Q: The target is the 3-hydroxyacyl-ACP dehydratase FabZ from Eubacteriales, with this sequence: MMEKEEIKKILPHREPLLLVDRVTELQLPDRIEAEVDIQKDWQIFQGHFPEQPILPGIYIMESMAQTADILLLLSEQNRGKLPLFFQVSQMRFYHPVYPGARLYLSAQLISDAGNGMYDCRVTAKTDAGRAAVGVITLAMKAKSE

The starting design is a 66-residue minibinder: GDEEYRRFIRAKYPATLEFARAVVKQYGPAEFARYLPVVKAEFDSQGLPEESAEEFFRVLLRIAQS

In silico complex, binder last:
């Protein structure tokens, strides 16, 4: 199990945009599973909501993308590169994610184009079931001078 | 008008706006523009039209750049 301190050594993301708490399963180069606990006291849930706040889908997608970034950055060829979100080719949201939920994340490598572009199938679920699925393209870019 | 819609977004979507501001600040507006399909998918899951997602996203990006 990889904890947040180790994740910070892999990902450039930092609070409030670091959206993975731990890696729970890793099968290089193909598959990763991770988790994030959606905290009720996150600043994004304070005020403004007429009823129960929900985690916006864009945060769910970002959590899945960071999970895939970890998988890709752990490959030797990508070590030290900057992960960039390039596109979404498919994305579905099934149910809302509420503050207090544990989000279970997975990413599976489905295509390596050979030019630093990778397609991953990504999923997010809670104890209530599937929250989101998608196919995303991530670019691993060499840092410039 | 447009100014009323911006106030609505600031009041009702502060989490999404905070995300947009963070991405625009760190990576630029072109990088955030790539998130449009995610917003469309979320609107679709709520039975809302694609055109509403596009308008929401355009205004969101405008606020995030201000």
């Amino acid at each position: 199990m990889m904890e947040k301190e180790e994740i910070k050594k892999i990902l450039p993301h930092r609070e409030p945009l670091l959206l993975v708490d731990r890696v729970t399963e890793l099968q290089l180069p193909d598959r990763i599973e991770a988790e994030v606990d959606i905290q009720k006291d996150w600043q994004i849930f304070q005020g403004h909501f007429p009823e129960q706040p929900i985690l916006p889908g864009i945060y769910i997608m970002e959590s899945m993308a960071q999970t895939a970034d970890i998988l890709l950055l752990l490959s030797e060829q990508n070590r030290g590169k900057l992960p960039l979100f390039f596109q979404v080719s498919q994305m579905r949201f099934y149910h809302p994610v509420y503050p207090g939920a544990r989000l279970y994340l997975s990413a599976q490598l489905i295509s390596d184009a050979g030019n630093g572009m990778y397609d991953c199938r990504v999923t997010a679920k809670t104890d209530a079931g599937r929250a989101a699925v998608g196919v995303i393209t991530l670019a691993m870019k060499a840092k410039s001078e | 008008g447009d100014e009323e819609y911006r106030r609505f977004i600031r009041a009702k979507y502060p989490a999404t706006l905070e995300f947009a501001r963070a991405v625009v600040k760190q990576y630029g507006p072109a990088e955030f523009a790539r998130y449009l399909p995610v917003v469309k998918a979320e609107f679709d899951s709520q039975g809302l039209p694609e055109e509403s997602a596009e308008e929401f996203f355009r205004v969101l990006l405008r606020i995030a750049q201000s």

Where do they meet?

A: The binder's second and third helices cover a largely hydrophobic site. It includes the target's helical Ile44, Ile58, Tyr59, Met61 and Glu62, strand residues Phe85, Phe86, Met91 and Phe93, and loop residues Leu17 and Pro56. All structures and binding effects here come from computation, not measurement.

Q: The first trial changes binder Arg34 to His and Tyr35 to Trp. What do the original residues touch?

A: Arg34 lies against target Phe85 and Phe86, hydrogen-bonding to the Phe85 backbone. Tyr35 contacts target Ile58, Met61 and Phe85 and hydrogen-bonds to Glu62. The pair is predicted to be damaging. His34 still bonds to the strand, but Trp35 loses the Glu62 bond, so the missing hydroxyl may matter.

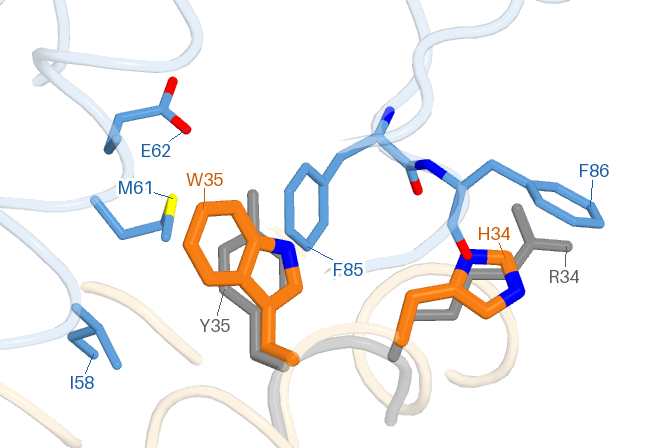
Tyr35 to Trp and Arg34 to His near target Glu62, Phe85 and Phe86, with old side chains gray, new ones orange and target residues blue. In every panel, a dashed line is a polar contact in that particular model; the description keeps to bonds found in a majority of the models.

Q: What about Lys12 to Met?

A: Lys12 only grazes target Phe49. The edit is predicted to be tolerated, with no real change, and is not kept. Met12 is just as peripheral, although binder Pro14 now meets Phe49.

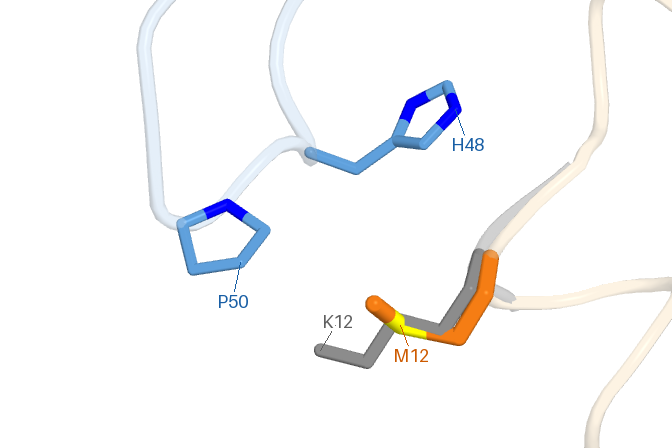
Lys12 to Met near target His48 and Pro50.

Q: And Phe19 to Trp with Tyr35 to Asp?

A: Phe19 nestles among target Leu17, Ile58, Tyr59 and Glu62, while Tyr35 bonds to Glu62. This is a far poorer predicted binder, with no reliable placement on the target. Trp may crowd the pocket, and Asp would put a negative charge near Glu62.

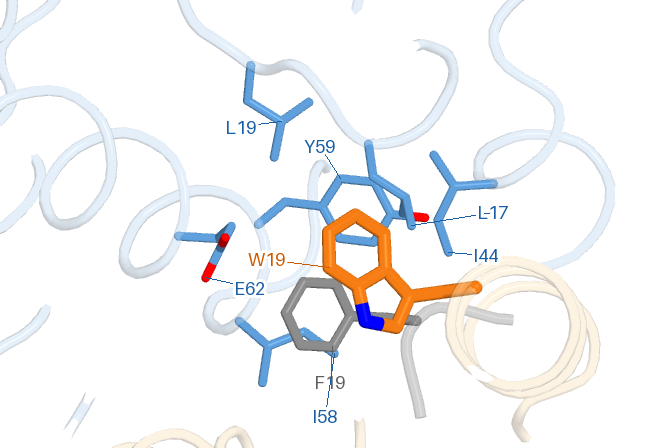
Phe19 to Trp among target Leu17, Ile58, Tyr59 and Glu62.

Q: How do Glu18 to His and Phe19 to Asn fare?

A: Glu18 rests on target Ile44, beside Phe19 in its pocket. Together the edits are predicted to be severely damaging, and the binding mode becomes uncertain. Small, polar Asn probably cannot replace the ring's hydrophobic packing, though His18 may contribute.

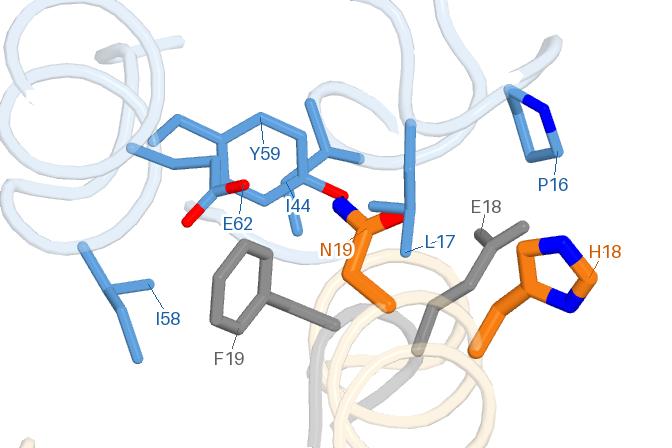
Phe19 to Asn and Glu18 to His near target Leu17, Ile44 and Ile58.

Q: What happens with Phe19 to Trp and Pro37 to Leu?

A: Phe19 fills the pocket by target Ile58, and Pro37 brushes target Val88. The result is a much poorer predicted binder, without a trustworthy pose. Both Trp19 variants fare badly, suggesting limited room, but neither tests Trp alone.

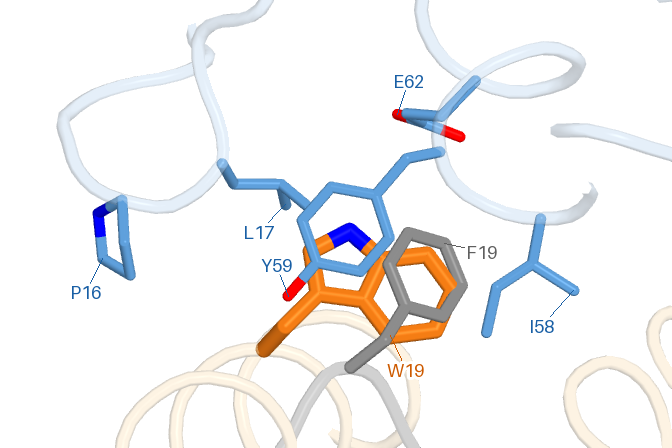
Phe19 to Trp near target Leu17, Ile58 and Tyr59.

Q: And Arg34 to Val with Ala41 to Tyr?

A: Arg34 holds the target's Phe85 backbone, and Ala41 sits against target Met91 and Phe93. The combination is predicted to be damaging. Tyr41 reaches along target Val88 to Met91 and bonds to the Ser89 backbone, but leaves Phe93. Val34 gives up the hydrogen bond and Phe86. These losses apparently outweigh the gains, which include a salt bridge from binder Lys12 to target Glu51.

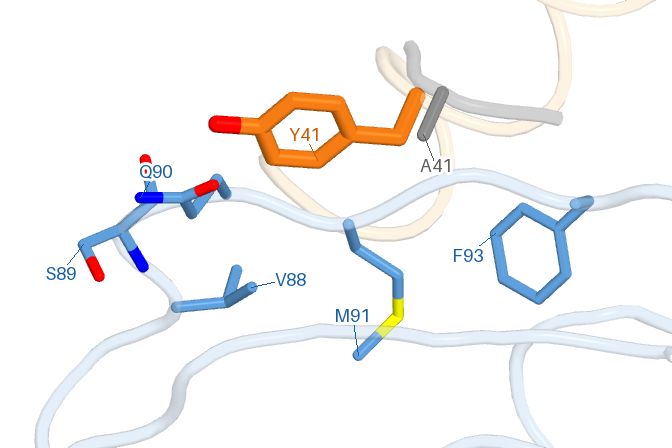
Ala41 to Tyr beside target Val88, Ser89, Met91 and Phe93.

Q: What does Glu31 to Met do?

A: Glu31 makes only glancing contact with target Phe85. The edit is predicted to be advantageous and enters the parent sequence, the best design so far, on which later edits are made. Met31 packs against target Leu84 and Phe85, and binder Pro37 settles onto Val88. A flexible nonpolar chain likely suits this greasy patch better than a carboxylate.

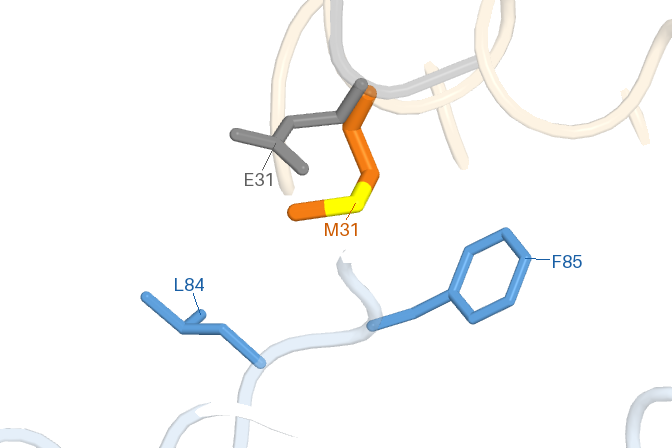
Glu31 to Met beside target Leu84 and Phe85.

Q: What comes of Tyr27 to Lys with Met31 to Glu?

A: Tyr27 leans on target Leu17, and Met31 on Leu84 and Phe85. This variant is a poorer predicted binder. Lys27 bonds to target His13 and forms a salt bridge with Glu62, while Glu31 keeps the strand contacts and bonds to the Phe85 backbone. Polar bonds must compete with water, so they may not repay the hydrophobic side chains removed.

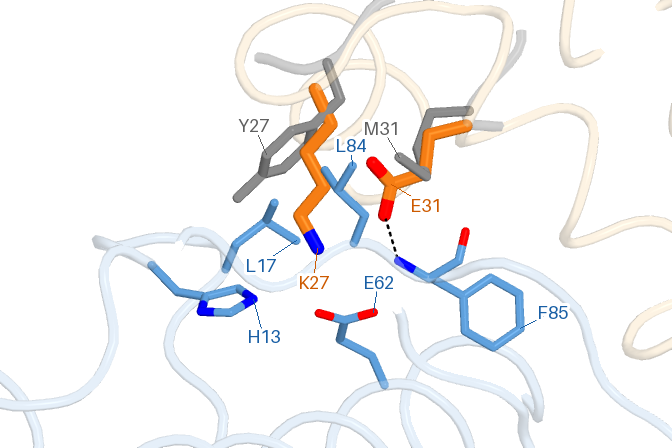
Tyr27 to Lys and Met31 to Glu near target His13, Glu62, Leu84 and Phe85.

Q: And Val23 to Tyr with Glu42 to Arg?

A: Val23 touches target Leu17. Glu42 lies on target Phe93 and hydrogen-bonds to the Gly57 backbone. These edits are predicted to be highly damaging, leaving no dependable pose. Arg cannot accept a backbone hydrogen bond as Glu can, and Tyr23 may be too bulky.

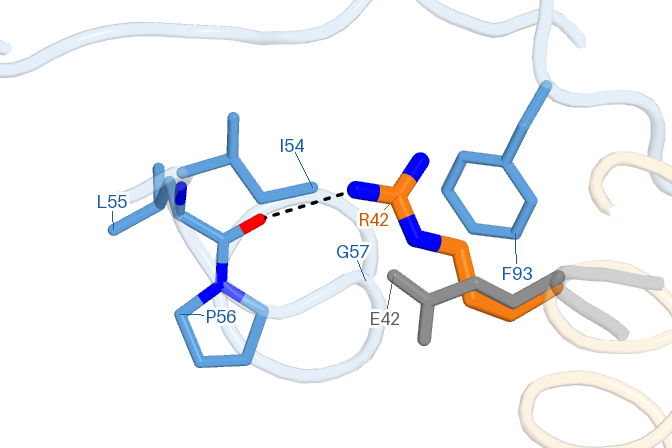
Glu42 to Arg near target Gly57 and Phe93.

Q: How about Ala15 to Ile and Val23 to Thr?

A: Ala15 tucks against target Ile44 and Pro56, with a backbone hydrogen bond to Tyr59, and Val23 meets target Leu17. The outcome is a far poorer predicted binder. Ile15 adds contact with target Phe45 but loses the Tyr59 bond, and Thr23 scarcely reaches Leu17. The branched Ile may prop the helix away from the surface.

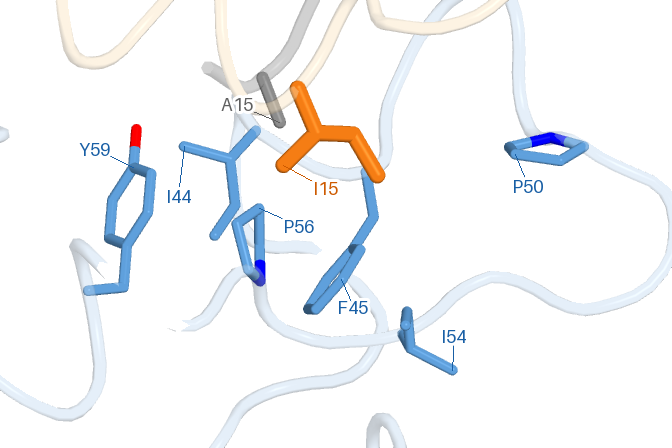
Ala15 to Ile among target Ile44, Phe45, Pro56 and Tyr59.

Q: What follows from Pro37 to Lys and Glu42 to Asp?

A: In the parent sequence, Pro37 rests on target Val88 and Glu42 bonds to target Gly57. The pair is predicted to be strongly damaging, and no convincing complex emerges. Asp may be too short to reach the backbone, while Lys brings charge to a nonpolar contact.

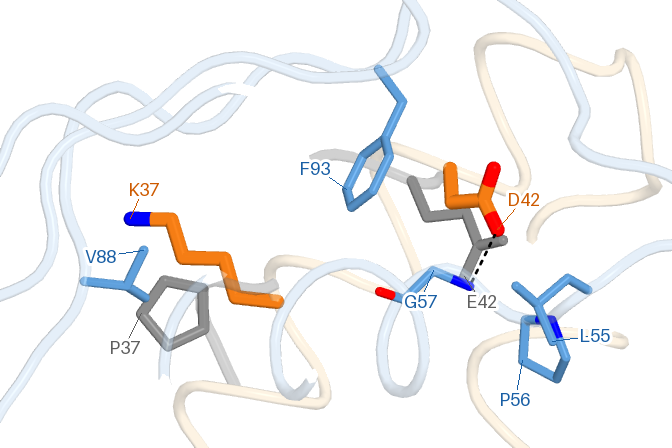
Glu42 to Asp and Pro37 to Lys near target Gly57, Val88 and Phe93.

Q: And Lys12 to Arg with Thr16 to Asp?

A: Lys12 skims target His48 and Phe49, and Thr16 contacts target Ile58. This gives a better predicted binder, and both edits join the parent sequence. Arg12 meets target Pro50, Asp16 meets Pro56, and binder Pro14 gains Phe49, while binder Gln26 and Tyr27 leave Leu17. The binder may seat better against these loops, but neither edit can be credited alone.

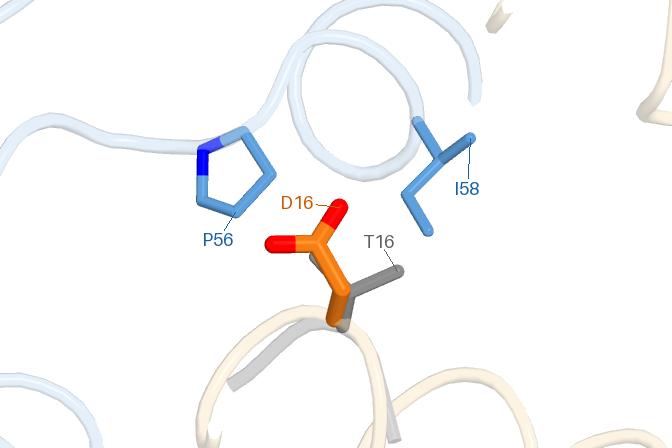
Thr16 to Asp near target Pro56 and Ile58.

Q: What about Arg34 to Tyr on its own?

A: Arg34 covers target Phe85 and Phe86 and bonds to the Phe85 backbone. The swap is predicted to be damaging. Tyr34 keeps both packing partners but loses the bond, and binder Met31 slips off Phe85. Since the His34 variant retains backbone bonding and also ranks lower, Arg's length or charge may count too.

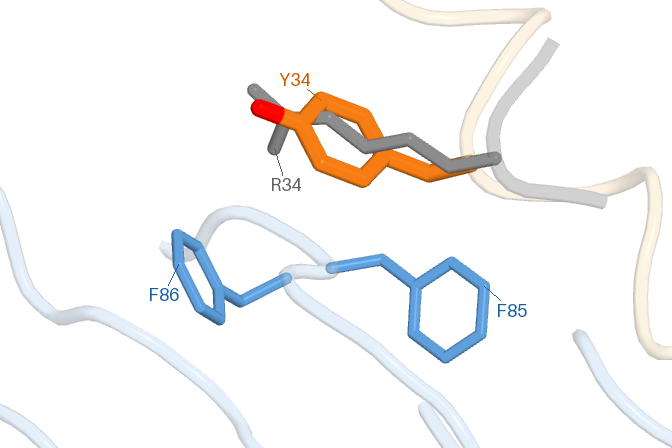
Arg34 to Tyr beside target Phe85 and Phe86.

Q: How do Glu18 to Ile and Glu42 to Tyr compare?

A: Glu18 contacts target Ile44, and Glu42 links target Gly57 and Phe93. The edits are predicted to be tolerated, about level with the parent sequence, which stays unchanged. Ile18 spreads onto target Pro16 and Gln43, while Tyr42 packs against Ile54, Gly57 and Phe93. Broader packing may offset the lost hydrogen bond.

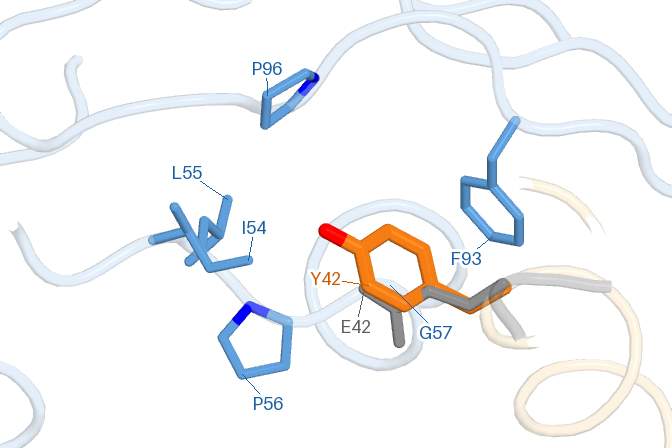
Glu42 to Tyr near target Ile54, Gly57 and Phe93.

Q: And Tyr5 to Phe with Asp44 to Arg?

A: Neither binder residue has a consistent target contact. The variant is a much poorer predicted binder. Phe5 stays clear and Arg44 just grazes target Met91, so the contacts do not explain the drop.

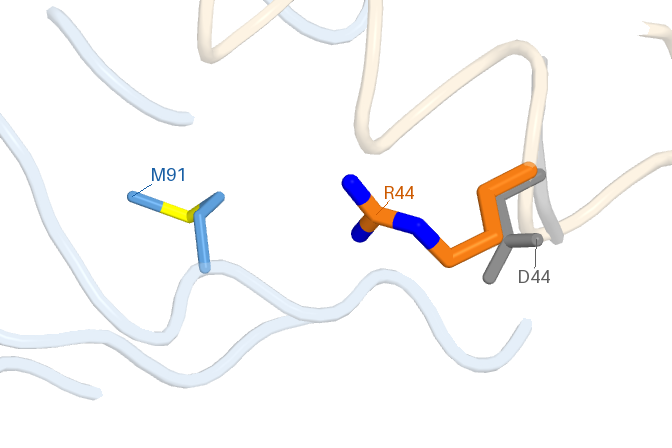
Asp44 to Arg near target Met91.

Q: What happens with Phe19 to Tyr and Ala41 to Leu?

A: Phe19 occupies the pocket by target Ile58 and Tyr59, and Ala41 faces target Met91 and Phe93. The changes are predicted to be very damaging, with no reliable pose. A buried hydroxyl at 19 or extra bulk at 41 could be responsible.

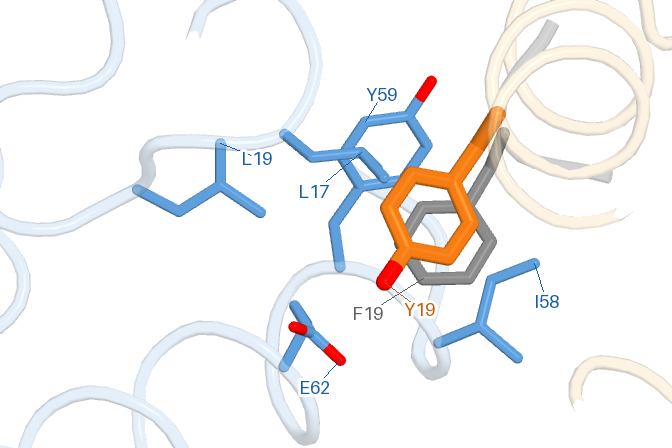
Phe19 to Tyr, laid onto the earlier design's pose, near target Leu17, Ile58, Tyr59 and Glu62.

Q: What about Arg6 to Glu and Lys40 to Val?

A: Neither position steadily touches the target. The pair is predicted to be advantageous and is carried into the parent sequence. The new residues make no steady contact either. Reduced positive charge or an effect on the binder's fold might help, but that is conjecture.

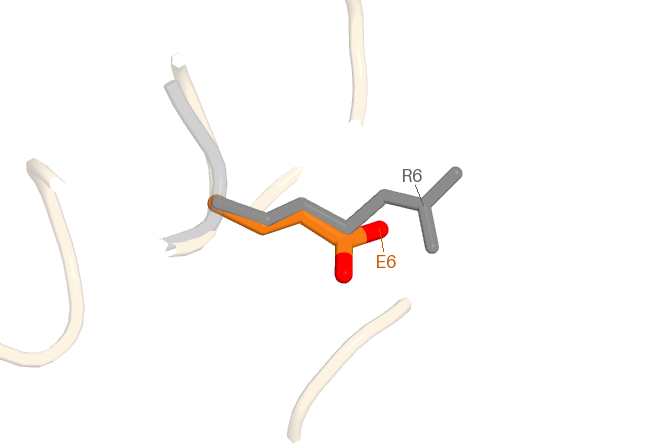
Arg6 to Glu, with no target residue close enough to draw.

Q: And Asp44 to Glu with Gln46 to Tyr?

A: Both binder residues lack lasting target contacts. This is a poorer predicted binder. Glu44 remains uninvolved and Tyr46 only brushes target Ile54, which offers no clear explanation.

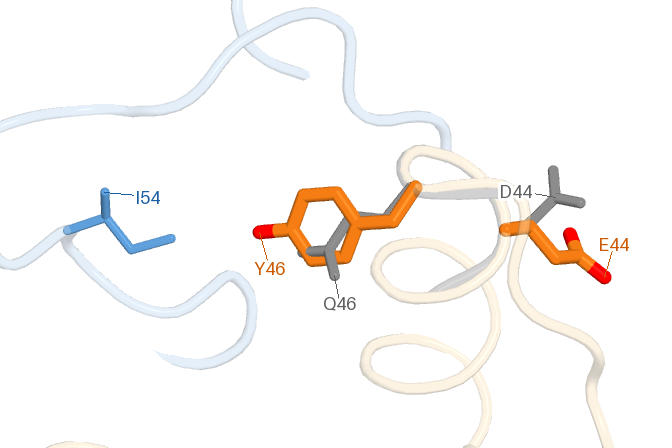
Gln46 to Tyr and Asp44 to Glu, with target Ile54.

Q: How does Gln46 to Tyr fare with Ile63 to Ala?

A: Gln46 and Ile63 both stay off the target. The combination is predicted to be damaging. Tyr46 again skims target Ile54, and Ala63 makes no steady contact. Tyr46 is a suspect common to both trials, though shortening Ile63 could also loosen the binder's own packing.

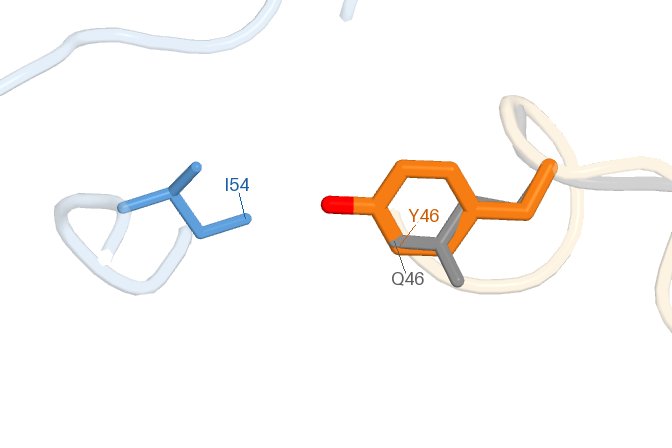
Gln46 to Tyr near target Ile54.

Q: Which design comes out best?

A: The one carrying Glu31 to Met, Lys12 to Arg, Thr16 to Asp, Arg6 to Glu and Lys40 to Val. It is a far better predicted binder than the start, with a confidently modelled interface.

Its sequence is: GDEEYERFIRARYPADLEFARAVVKQYGPAMFARYLPVVVAEFDSQGLPEESAEEFFRVLLRIAQS

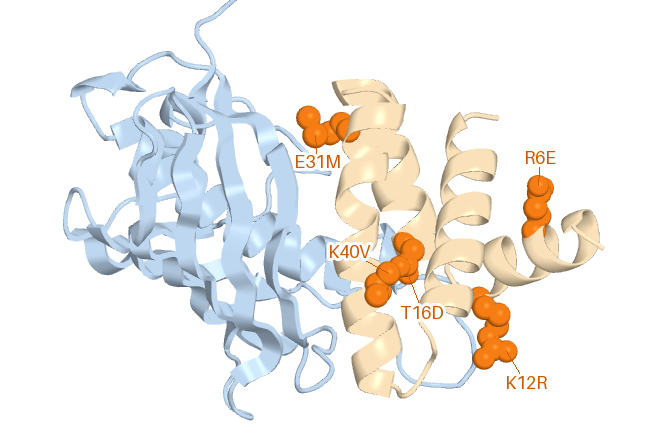
The final complex, with the target pale blue, the binder pale orange and side chains that differ from the start as orange spheres.

Q: What does this target want from a binder?

A: On the binder's second helix, the predictions favor small Ala15 against target Ile44 and Pro56, Phe19 in the pocket by target Ile58 and Tyr59, and compact, nonpolar Val23 on target Leu17. On the third, they favor hydrophobic Met31 and backbone-bonding Arg34 at target Phe85, and Tyr35 with its hydroxyl on target Glu62. Binder Pro37, Val38 and Ala41 cover the neighboring hydrophobic surface, while Glu42 reaches the target's Gly57 backbone, where Tyr with Ile18 is a comparable option.

They disfavor variants that replace Phe19 or Arg34, enlarge Ala15 or Ala41, put Asp or Arg at 42, or trade hydrophobic side chains for polar bonds. Only the preferences for Met31 and Arg34 are backed by single edits, so the rest are less certain. Extra contacts alone do not ensure better predicted binding, and positions away from the interface can also matter.